The site on this bacterial DUF309 domain-containing protein posed a problem of mixed chemistry. Its helices and loops placed aromatic and aliphatic side chains among arginines, amides and an aspartate, so a binder had to cover nonpolar surface while satisfying polar groups otherwise solvated by water.

Target sequence: MPYKHSGPTDNTTVSSPCHESPPPLLVRGVEQFNRGEFFAQHETLEDLWNSERRPIRRLYQGILQVGVAMYQIQRCNHHGAVYMLTRGPCYLRPFAPVCQEVDVKRLLIQATRILSTVEELGPDRLNQFDWSLAPRVRWTKPRQRT

Starting 90-residue minibinder: NNKDLKKFLHLLSMELSHAAGESKAEQKEILKGNKDWYKSVKRTQGKTPKGKKQLKAIKILIKMLKIMIASGSSAEELKATAKKEYKKLN

Predicted starting complex, target first:
């Protein structure tokens, strides 16, 4: 039978947080995000972020901020949308392409496209934002039905 | 009317909680951005009932941000103050 080898300490962190299953609050926050409940996902992911001390918390912060940017677009707050669409991807990039079963690369591509659109529209035409562009967080593995 | 208050509290809760977690320099940038937002809504929607309602909400948010910068008040204290201010206008 194959043996199990637990490495000593250094470069052998096979249980890096990105390889862990998504925590329940991440699943719930993503469900809210994907339903367009951008304020609710903010509350859910902020609770997760507050409960996590490891650098993985920045994954949650990045998703949260993309969702907050969508909430700001809903309110025609151009400055707020650009601010969050600039910061959110910065938190997400280290976790690309995949972390905790989240397709981070896809989310980054969506956020980049949305930021370009928002900048092109400008503050006075933000009410013309094309909501078919609304981002959705994709899982890289099937989720259990609820 | 209850729906309008709920939407207003959503706006305030998110904006104030975000701002409270930032440095004073970032808070000043957030304030400037919300002033620009006010001007844009006034310019584009200022004569509509929806735009007038939104302007009242943004104006209260700007006031709360000014107090936060000046005094360091918590997001929770400012949400309570803003709720009282909103009710006086409606």
């Amino acid at each position: 039978m194959p043996y199990k080898h637990s490495g000593p300490t250094d470069n052998t962190t096979v249980s890096s947080p990105c390889h862990e299953s998504p925590p329940p609050l991440l699943v719930r926050g993503v469900e809210q995000f994907n339903r367009g409940e951008f304020f609710a996902q903010h509350e859910t992911l902020e609770d997760l972020w507050n409960s996590e001390r490891r650098p993985i918390r920045r994954l949650y912060q990045g998703i949260l901020q993309v969702g907050v940017a969508m909430y700001q677009i809903q309110r025609c707050n151009h400055h707020g949308a650009v601010y969050m669409l600039t910061r959110g991807p910065c938190y997400l990039r280290p976790f690309a392409p995949v972390c905790q079963e989240v397709d981070v690369k896809r989310l980054l591509i969506q956020a980049t496209r949305i930021l370009s659109t928002v900048e092109e529209l400008g503050p006075d035409r933000l009410n013309q934002f094309d909501w078919s562009l609304a981002p959705r967080v994709r899982w890289t593995k099937p989720r259990q039905r609820t | 009317n209850n729906k309008d208050l709920k939407k207003f509290l959503h706006l305030l809760s998110m904006e104030l909680s975000h701002a409270a977690g930032e440095s004073k320099a970032e808070q000043k940038e957030i304030l400037k951005g919300n002033k620009d937002w006010y001007k844009s809504v006034k310019r584009t929607q200022g004569k509509t009932p929806k735009g007038k309602k939104q302007l009242k909400a943004i104006k209260i948010l700007i006031k709360m941000l000014k107090i936060m910068i000046a005094s360091g008040s918590s997001a929770e204290e400012l949400k309570a103050t803003a709720k009282k201010e909103y009710k006086k206008l409606n």

All structures were modeled, and the effects on binding are estimates drawn from them, without experimental testing.

In the starting binder's first helix, His10 lay against target Phe39, Leu11 against Arg75, Met14 against His42 and Val68, and His18 against Tyr83. Binder Glu15 hydrogen-bonded to target Gln72, and Glu22, in the following loop, paired with Arg87. From the second helix, Trp37 engaged target residues 75 to 77, while Ser40, Arg43 and Thr44 surrounded target Asp124.

With isoleucine in place of Met14 and asparagine in place of Trp37, computed binding went down sharply from the starting level. Trp37 had hydrogen-bonded to the backbone of target Arg75 and Cys76 and rested against Arg75 and Asn77. The variant had no reliable modeled placement, and the effects of the two mutations could not be separated.

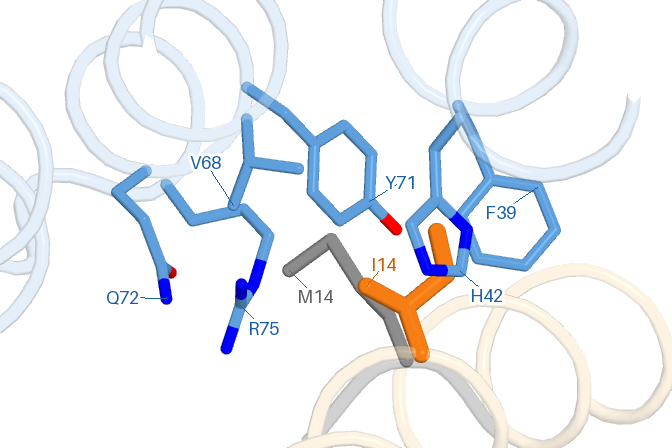
Isoleucine in place of Met14, overlaid on the earlier pose near target His42 and Val68, with the old side chain gray, the new one orange and target residues blue. In every panel, a dashed line is a polar contact in that particular model; only those that persist from model to model count as bonds in the text.

Aspartate in place of His18, together with arginine in place of Trp37, sent computed binding far down. Rings that had met target Tyr83 and Asn77, respectively, gave way to charged groups. Either loss could have mattered, and no dependable complex emerged.

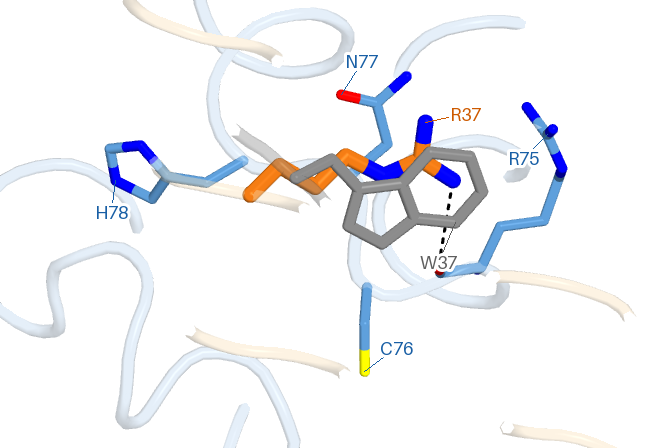
Arginine in place of Trp37, beside target Arg75, Cys76 and Asn77.

Leucine in place of Trp37, alone, drove computed binding steeply down. The binder's position became uncertain. Leucine is nonpolar but lacks both a flat ring and a side-chain hydrogen-bond donor, suggesting that hydrophobicity was insufficient here.

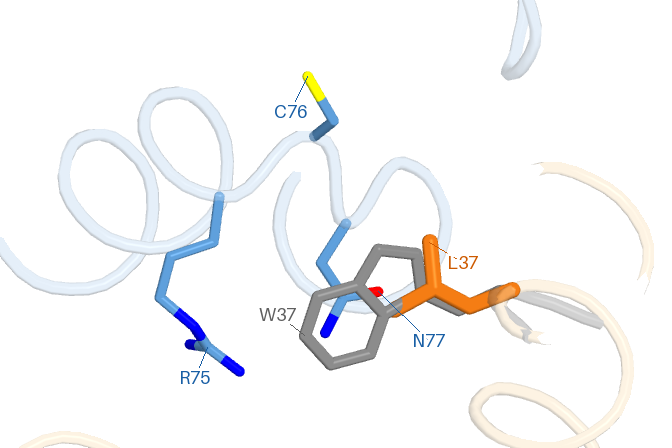
Leucine in place of Trp37, overlaid on the earlier pose by target Arg75, Cys76 and Asn77.

With phenylalanine in place of Met14 and tyrosine in place of Trp37, computed binding went up. Phe14 kept methionine's contacts with target His42 and Val68 and also reached Leu64 and Met84, plausibly filling this largely nonpolar patch better. Tyr37 retained the hydrogen bond to the target Arg75 backbone and lay against Cys76 and Asn77, while binder His10 gained a hydrogen bond to target Glu43. Neither mutation could be credited alone, and both were carried forward in the current lead.

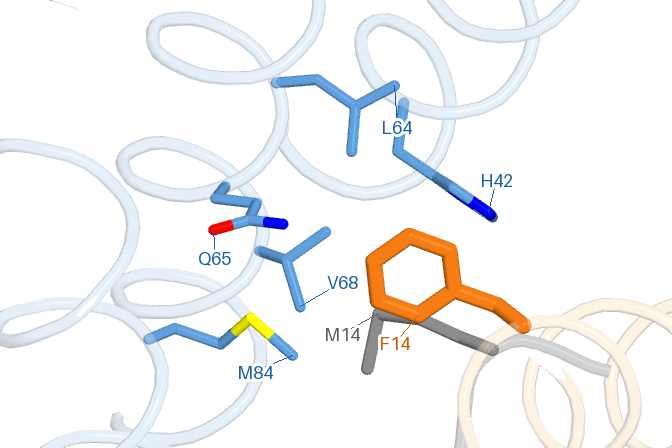
Phenylalanine in place of Met14 among target His42, Leu64, Val68 and Met84, with the old binder overlaid on the new pose.

Aspartate in place of Glu15 brought computed binding down relative to the current lead. Glutamate had hydrogen-bonded to target Gln72, which the shorter aspartate only grazed, and the bond from binder His10 to target Glu43 also disappeared. Because charge was conserved, reach was the likely difference.

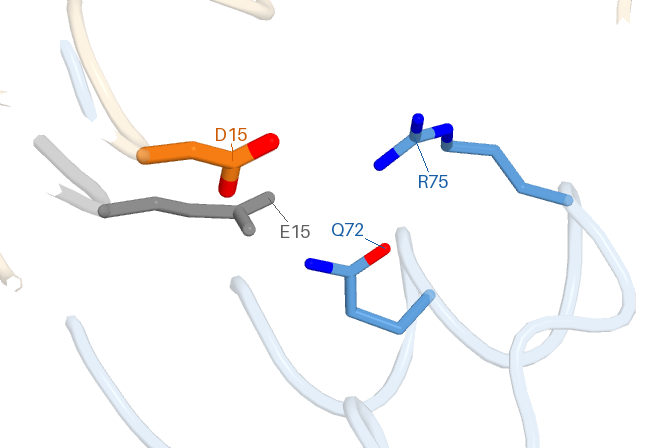
Aspartate in place of Glu15, near target Gln72 and Arg75.

Isoleucine in place of Leu11 moved computed binding up, and the variant became the current lead. Leucine had packed against target Tyr71 and Arg75, whereas isoleucine made only marginal contact with them. The contacts did not explain the gain.

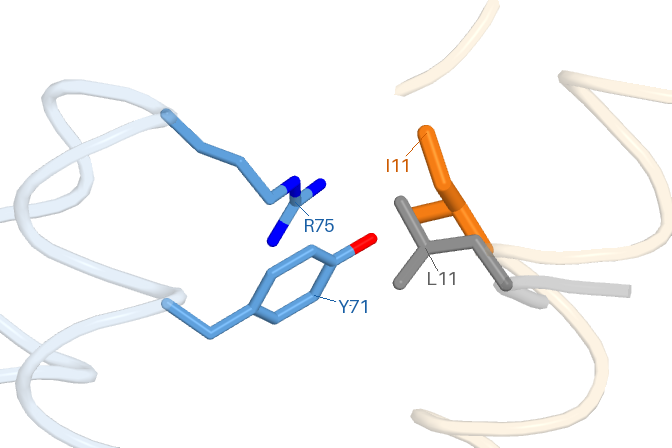
Isoleucine in place of Leu11 near target Tyr71 and Arg75, with the old binder overlaid on the new pose.

For tyrosine in place of Arg43, computed binding went down by a wide margin. No trustworthy pose remained. A neutral ring cannot reproduce arginine's salt bridge to target Asp124, which probably contributed.

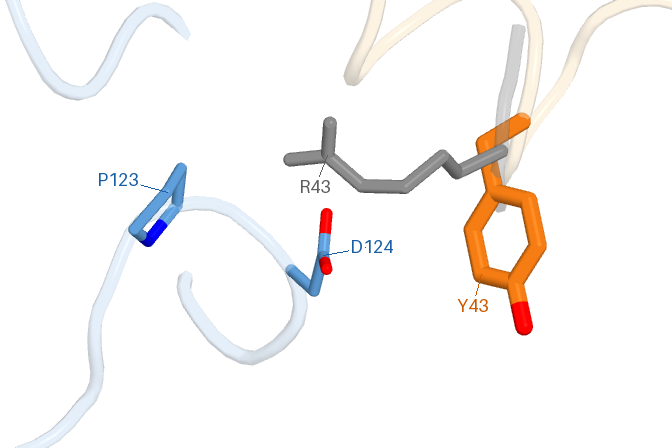
Tyrosine in place of Arg43, beside target Pro123 and Asp124.

A variant carried valine in place of Glu26 and glutamine in place of Tyr37, and its computed binding went far down. Valine could not supply Glu26's hydrogen bond from the second helix to target Tyr83, and glutamine lacked the ring that had covered target Cys76 and Asn77. The binder could not be placed reliably, and either mutation might have been responsible.

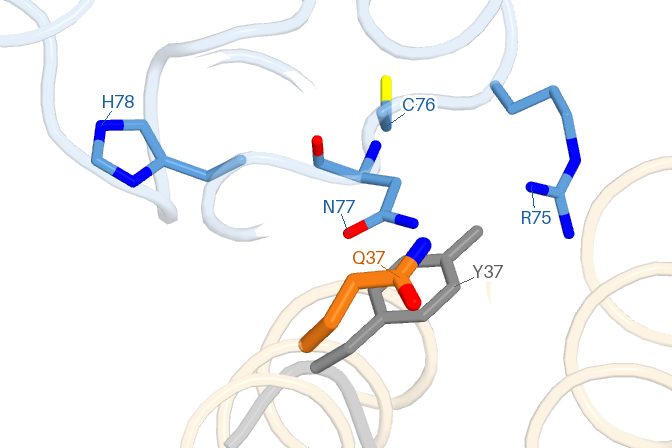
Glutamine in place of Tyr37, near target Arg75, Cys76 and Asn77.

Asparagine in place of His10, combined with glutamine in place of Ile11, took computed binding up. Asn10 only brushed target Phe39, against which histidine had packed, but Gln11 replaced a glancing contact with a hydrogen bond to target Tyr71. That bond plausibly outweighed the lost packing, and both mutations entered the current lead.

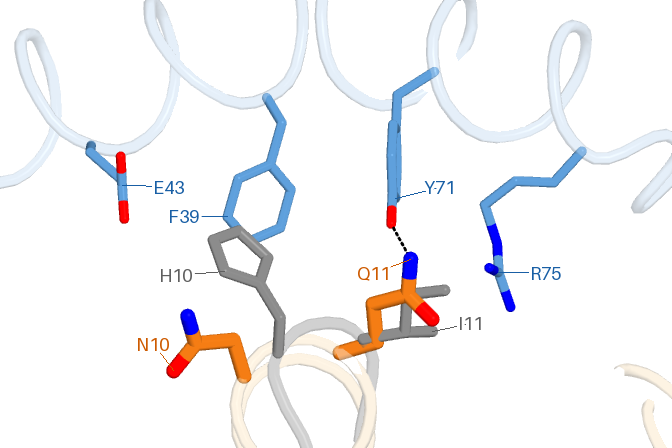
Glutamine in place of Ile11 and asparagine in place of His10, with target Phe39, Glu43, Tyr71 and Arg75.

With isoleucine in place of Gln11 and Asn10 retained, computed binding went down. Isoleucine rested against target Tyr71 but could not hydrogen-bond to it. This reversal isolated a benefit of Gln11, which was kept, and suggested that Tyr71 was better served by a polar partner.

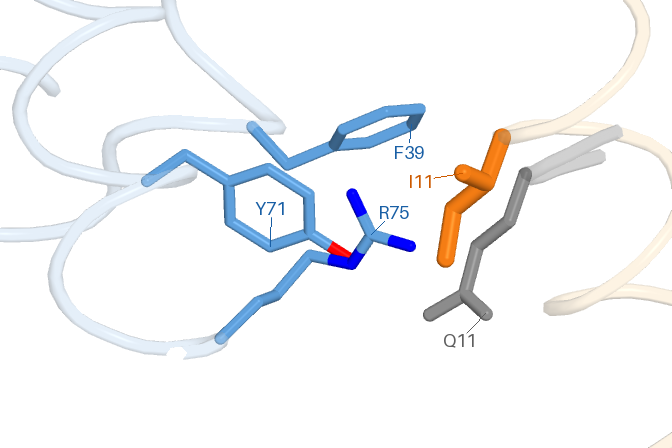
Isoleucine in place of Gln11, near target Phe39, Tyr71 and Arg75.

Glutamate in place of Lys7 and methionine in place of Gln45 together pushed computed binding sharply down. Lys7, in the first helix, had no persistent target contact, and Gln45, in the second, had only skimmed target Cys76. The variant gave no reliable complex, and these sparse contacts left the loss unexplained.

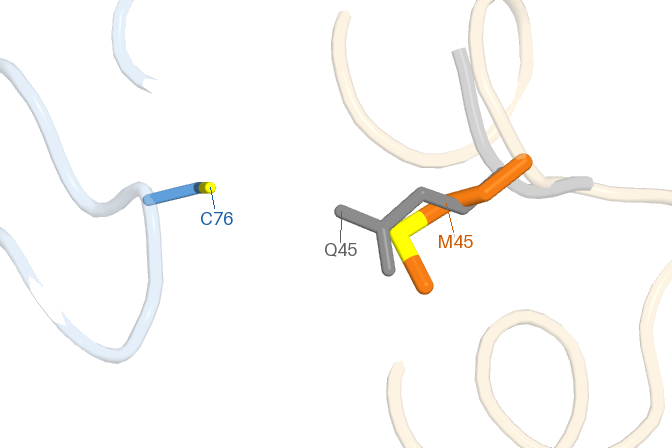
Methionine in place of Gln45, overlaid on the earlier pose near target Cys76.

Given threonine in place of Glu22 and histidine in place of Tyr37, computed binding went down heavily. Thr22 lost the salt bridge to target Arg87 and hardly reached Tyr83. His37 still lay against target Asn77, but hydrogen-bonded to the backbone of Cys76 instead of Arg75. Binder Glu26 took up a salt bridge with Arg87, apparently without compensating for the combined changes.

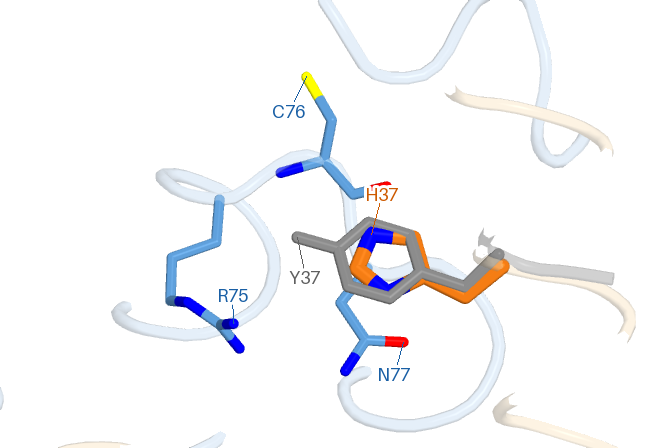
Histidine in place of Tyr37, beside target Arg75, Cys76 and Asn77.

Lysine in place of Arg43 sent computed binding far down. Lysine still formed a salt bridge with target Asp124 and also packed against it, so the contacts did not account for the drop. Arginine's planar guanidinium may have offered a hydrogen-bonding geometry that an amine could not match.

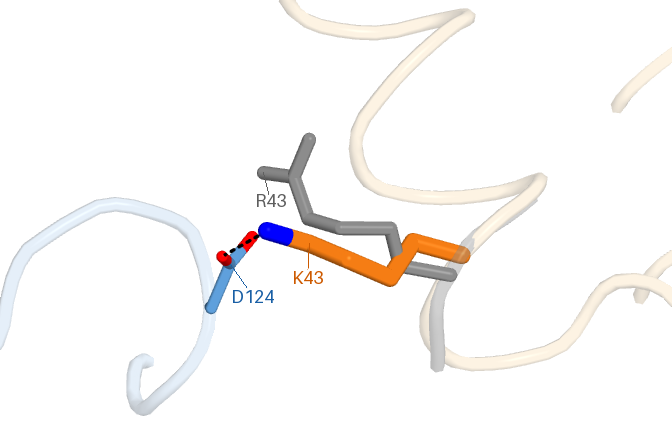
Lysine in place of Arg43, next to target Asp124.

When the binder carried tyrosine in place of Gly21 and arginine in place of Ser40, computed binding went down steeply. Gly21, ending the first helix, had no lasting target contact, while Ser40 had hydrogen-bonded to target Asp124 and the Pro123 backbone. Added bulk at either position might have interfered, but no dependable pose showed how.

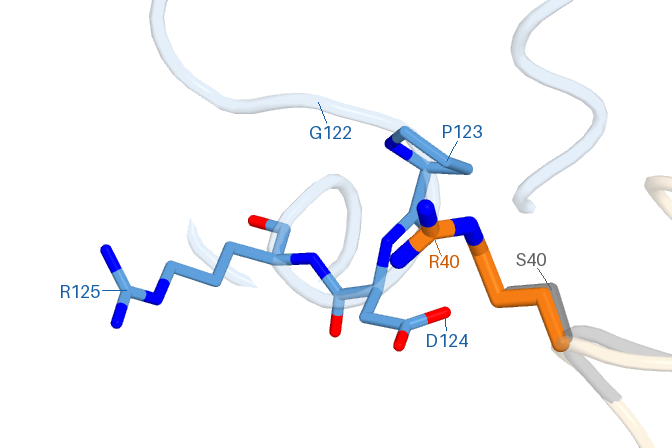
Arginine in place of Ser40, overlaid on the earlier pose near target Pro123, Asp124 and Arg125.

Lysine in place of Ala80 left computed binding essentially unchanged. Neither side chain at this fourth-helix position contacted the target consistently, and the mutation was not carried forward.

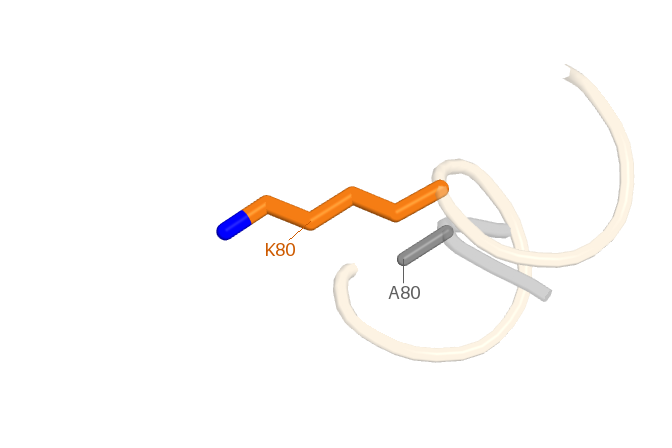
Lysine in place of Ala80, with no target residue close enough to draw.

With isoleucine in place of Arg43, computed binding went sharply down. The binder's placement was uncertain, and the short nonpolar side chain could not pair with target Asp124. Taken with tyrosine and lysine, this result suggested a preference for arginine itself, beyond its charge.

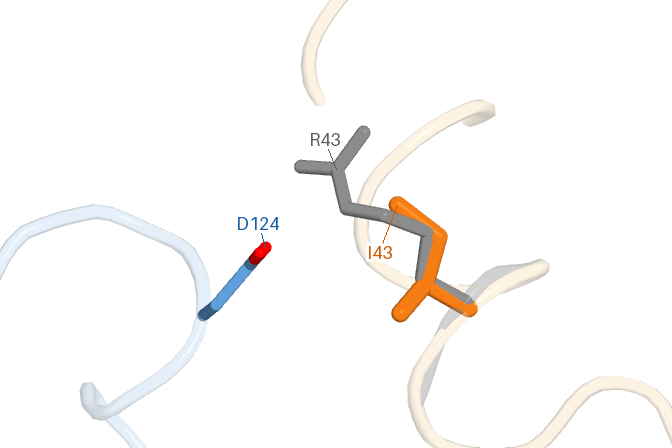
Isoleucine in place of Arg43, overlaid on the earlier pose beside target Asp124.

Alanine in place of Ser17, along with arginine in place of Glu22, took computed binding far down. Position 17, in the first helix, made no regular target contact before or after. Arg22 gave up the salt bridge to target Arg87 and only grazed Tyr83. The binder shifted, losing the hydrogen bonds from its Gln11 and Glu26 to target Tyr71 and Tyr83. Repulsion between the arginines was a plausible cause, although the charge reversal was not tested alone.

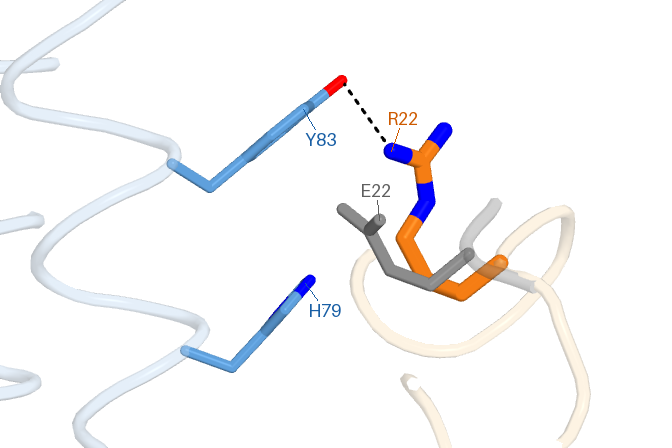
Arginine in place of Glu22 near target His79 and Tyr83, with the old binder overlaid on the new pose.

The best design overall carried asparagine in place of His10, glutamine in place of Leu11, phenylalanine in place of Met14 and tyrosine in place of Trp37. Its computed binding was far above that of the start, and its interface was predicted with confidence.

Final sequence: NNKDLKKFLNQLSFELSHAAGESKAEQKEILKGNKDYYKSVKRTQGKTPKGKKQLKAIKILIKMLKIMIASGSSAEELKATAKKEYKKLN

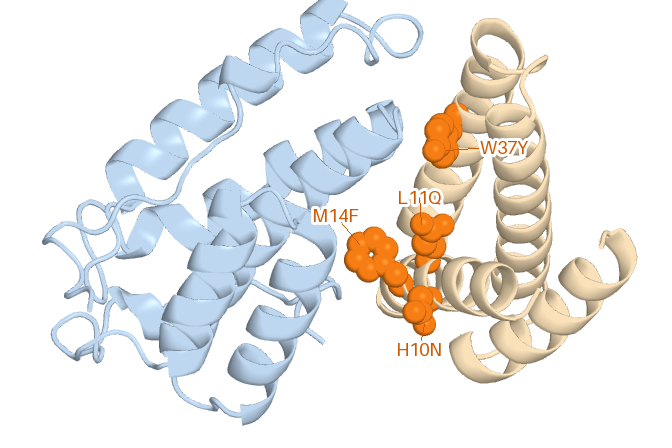
The final complex, with the target pale blue, the binder pale orange and side chains that differ from the start as orange spheres.

Along the binder's first helix, the predictions favored glutamine at position 11 to hydrogen-bond with target Tyr71, and glutamate at 15, long enough to reach Gln72. As a pair, they favored phenylalanine at 14, finally set against target Phe39, His42 and Val68, and tyrosine at 37, a large ring able to hydrogen-bond to the Arg75 backbone. Target Asp124 was best met by arginine at 43, accompanied by the small hydroxyl-bearing Ser40 and Thr44. The modeled interface also included binder His18 against target Tyr83 and Met84, the acidic Glu22 and Glu26 facing Arg87 and Tyr83, and Gln54 bonded to the Arg75 backbone, although none of these four was varied alone. The predictions disfavored shortening Glu15, placing leucine at 37 and replacing Arg43, even with lysine. Less certainly, because the mutations came in pairs, they argued against removing the acids at 22 and 26, crowding position 40, or putting asparagine, glutamine, histidine or arginine at 37.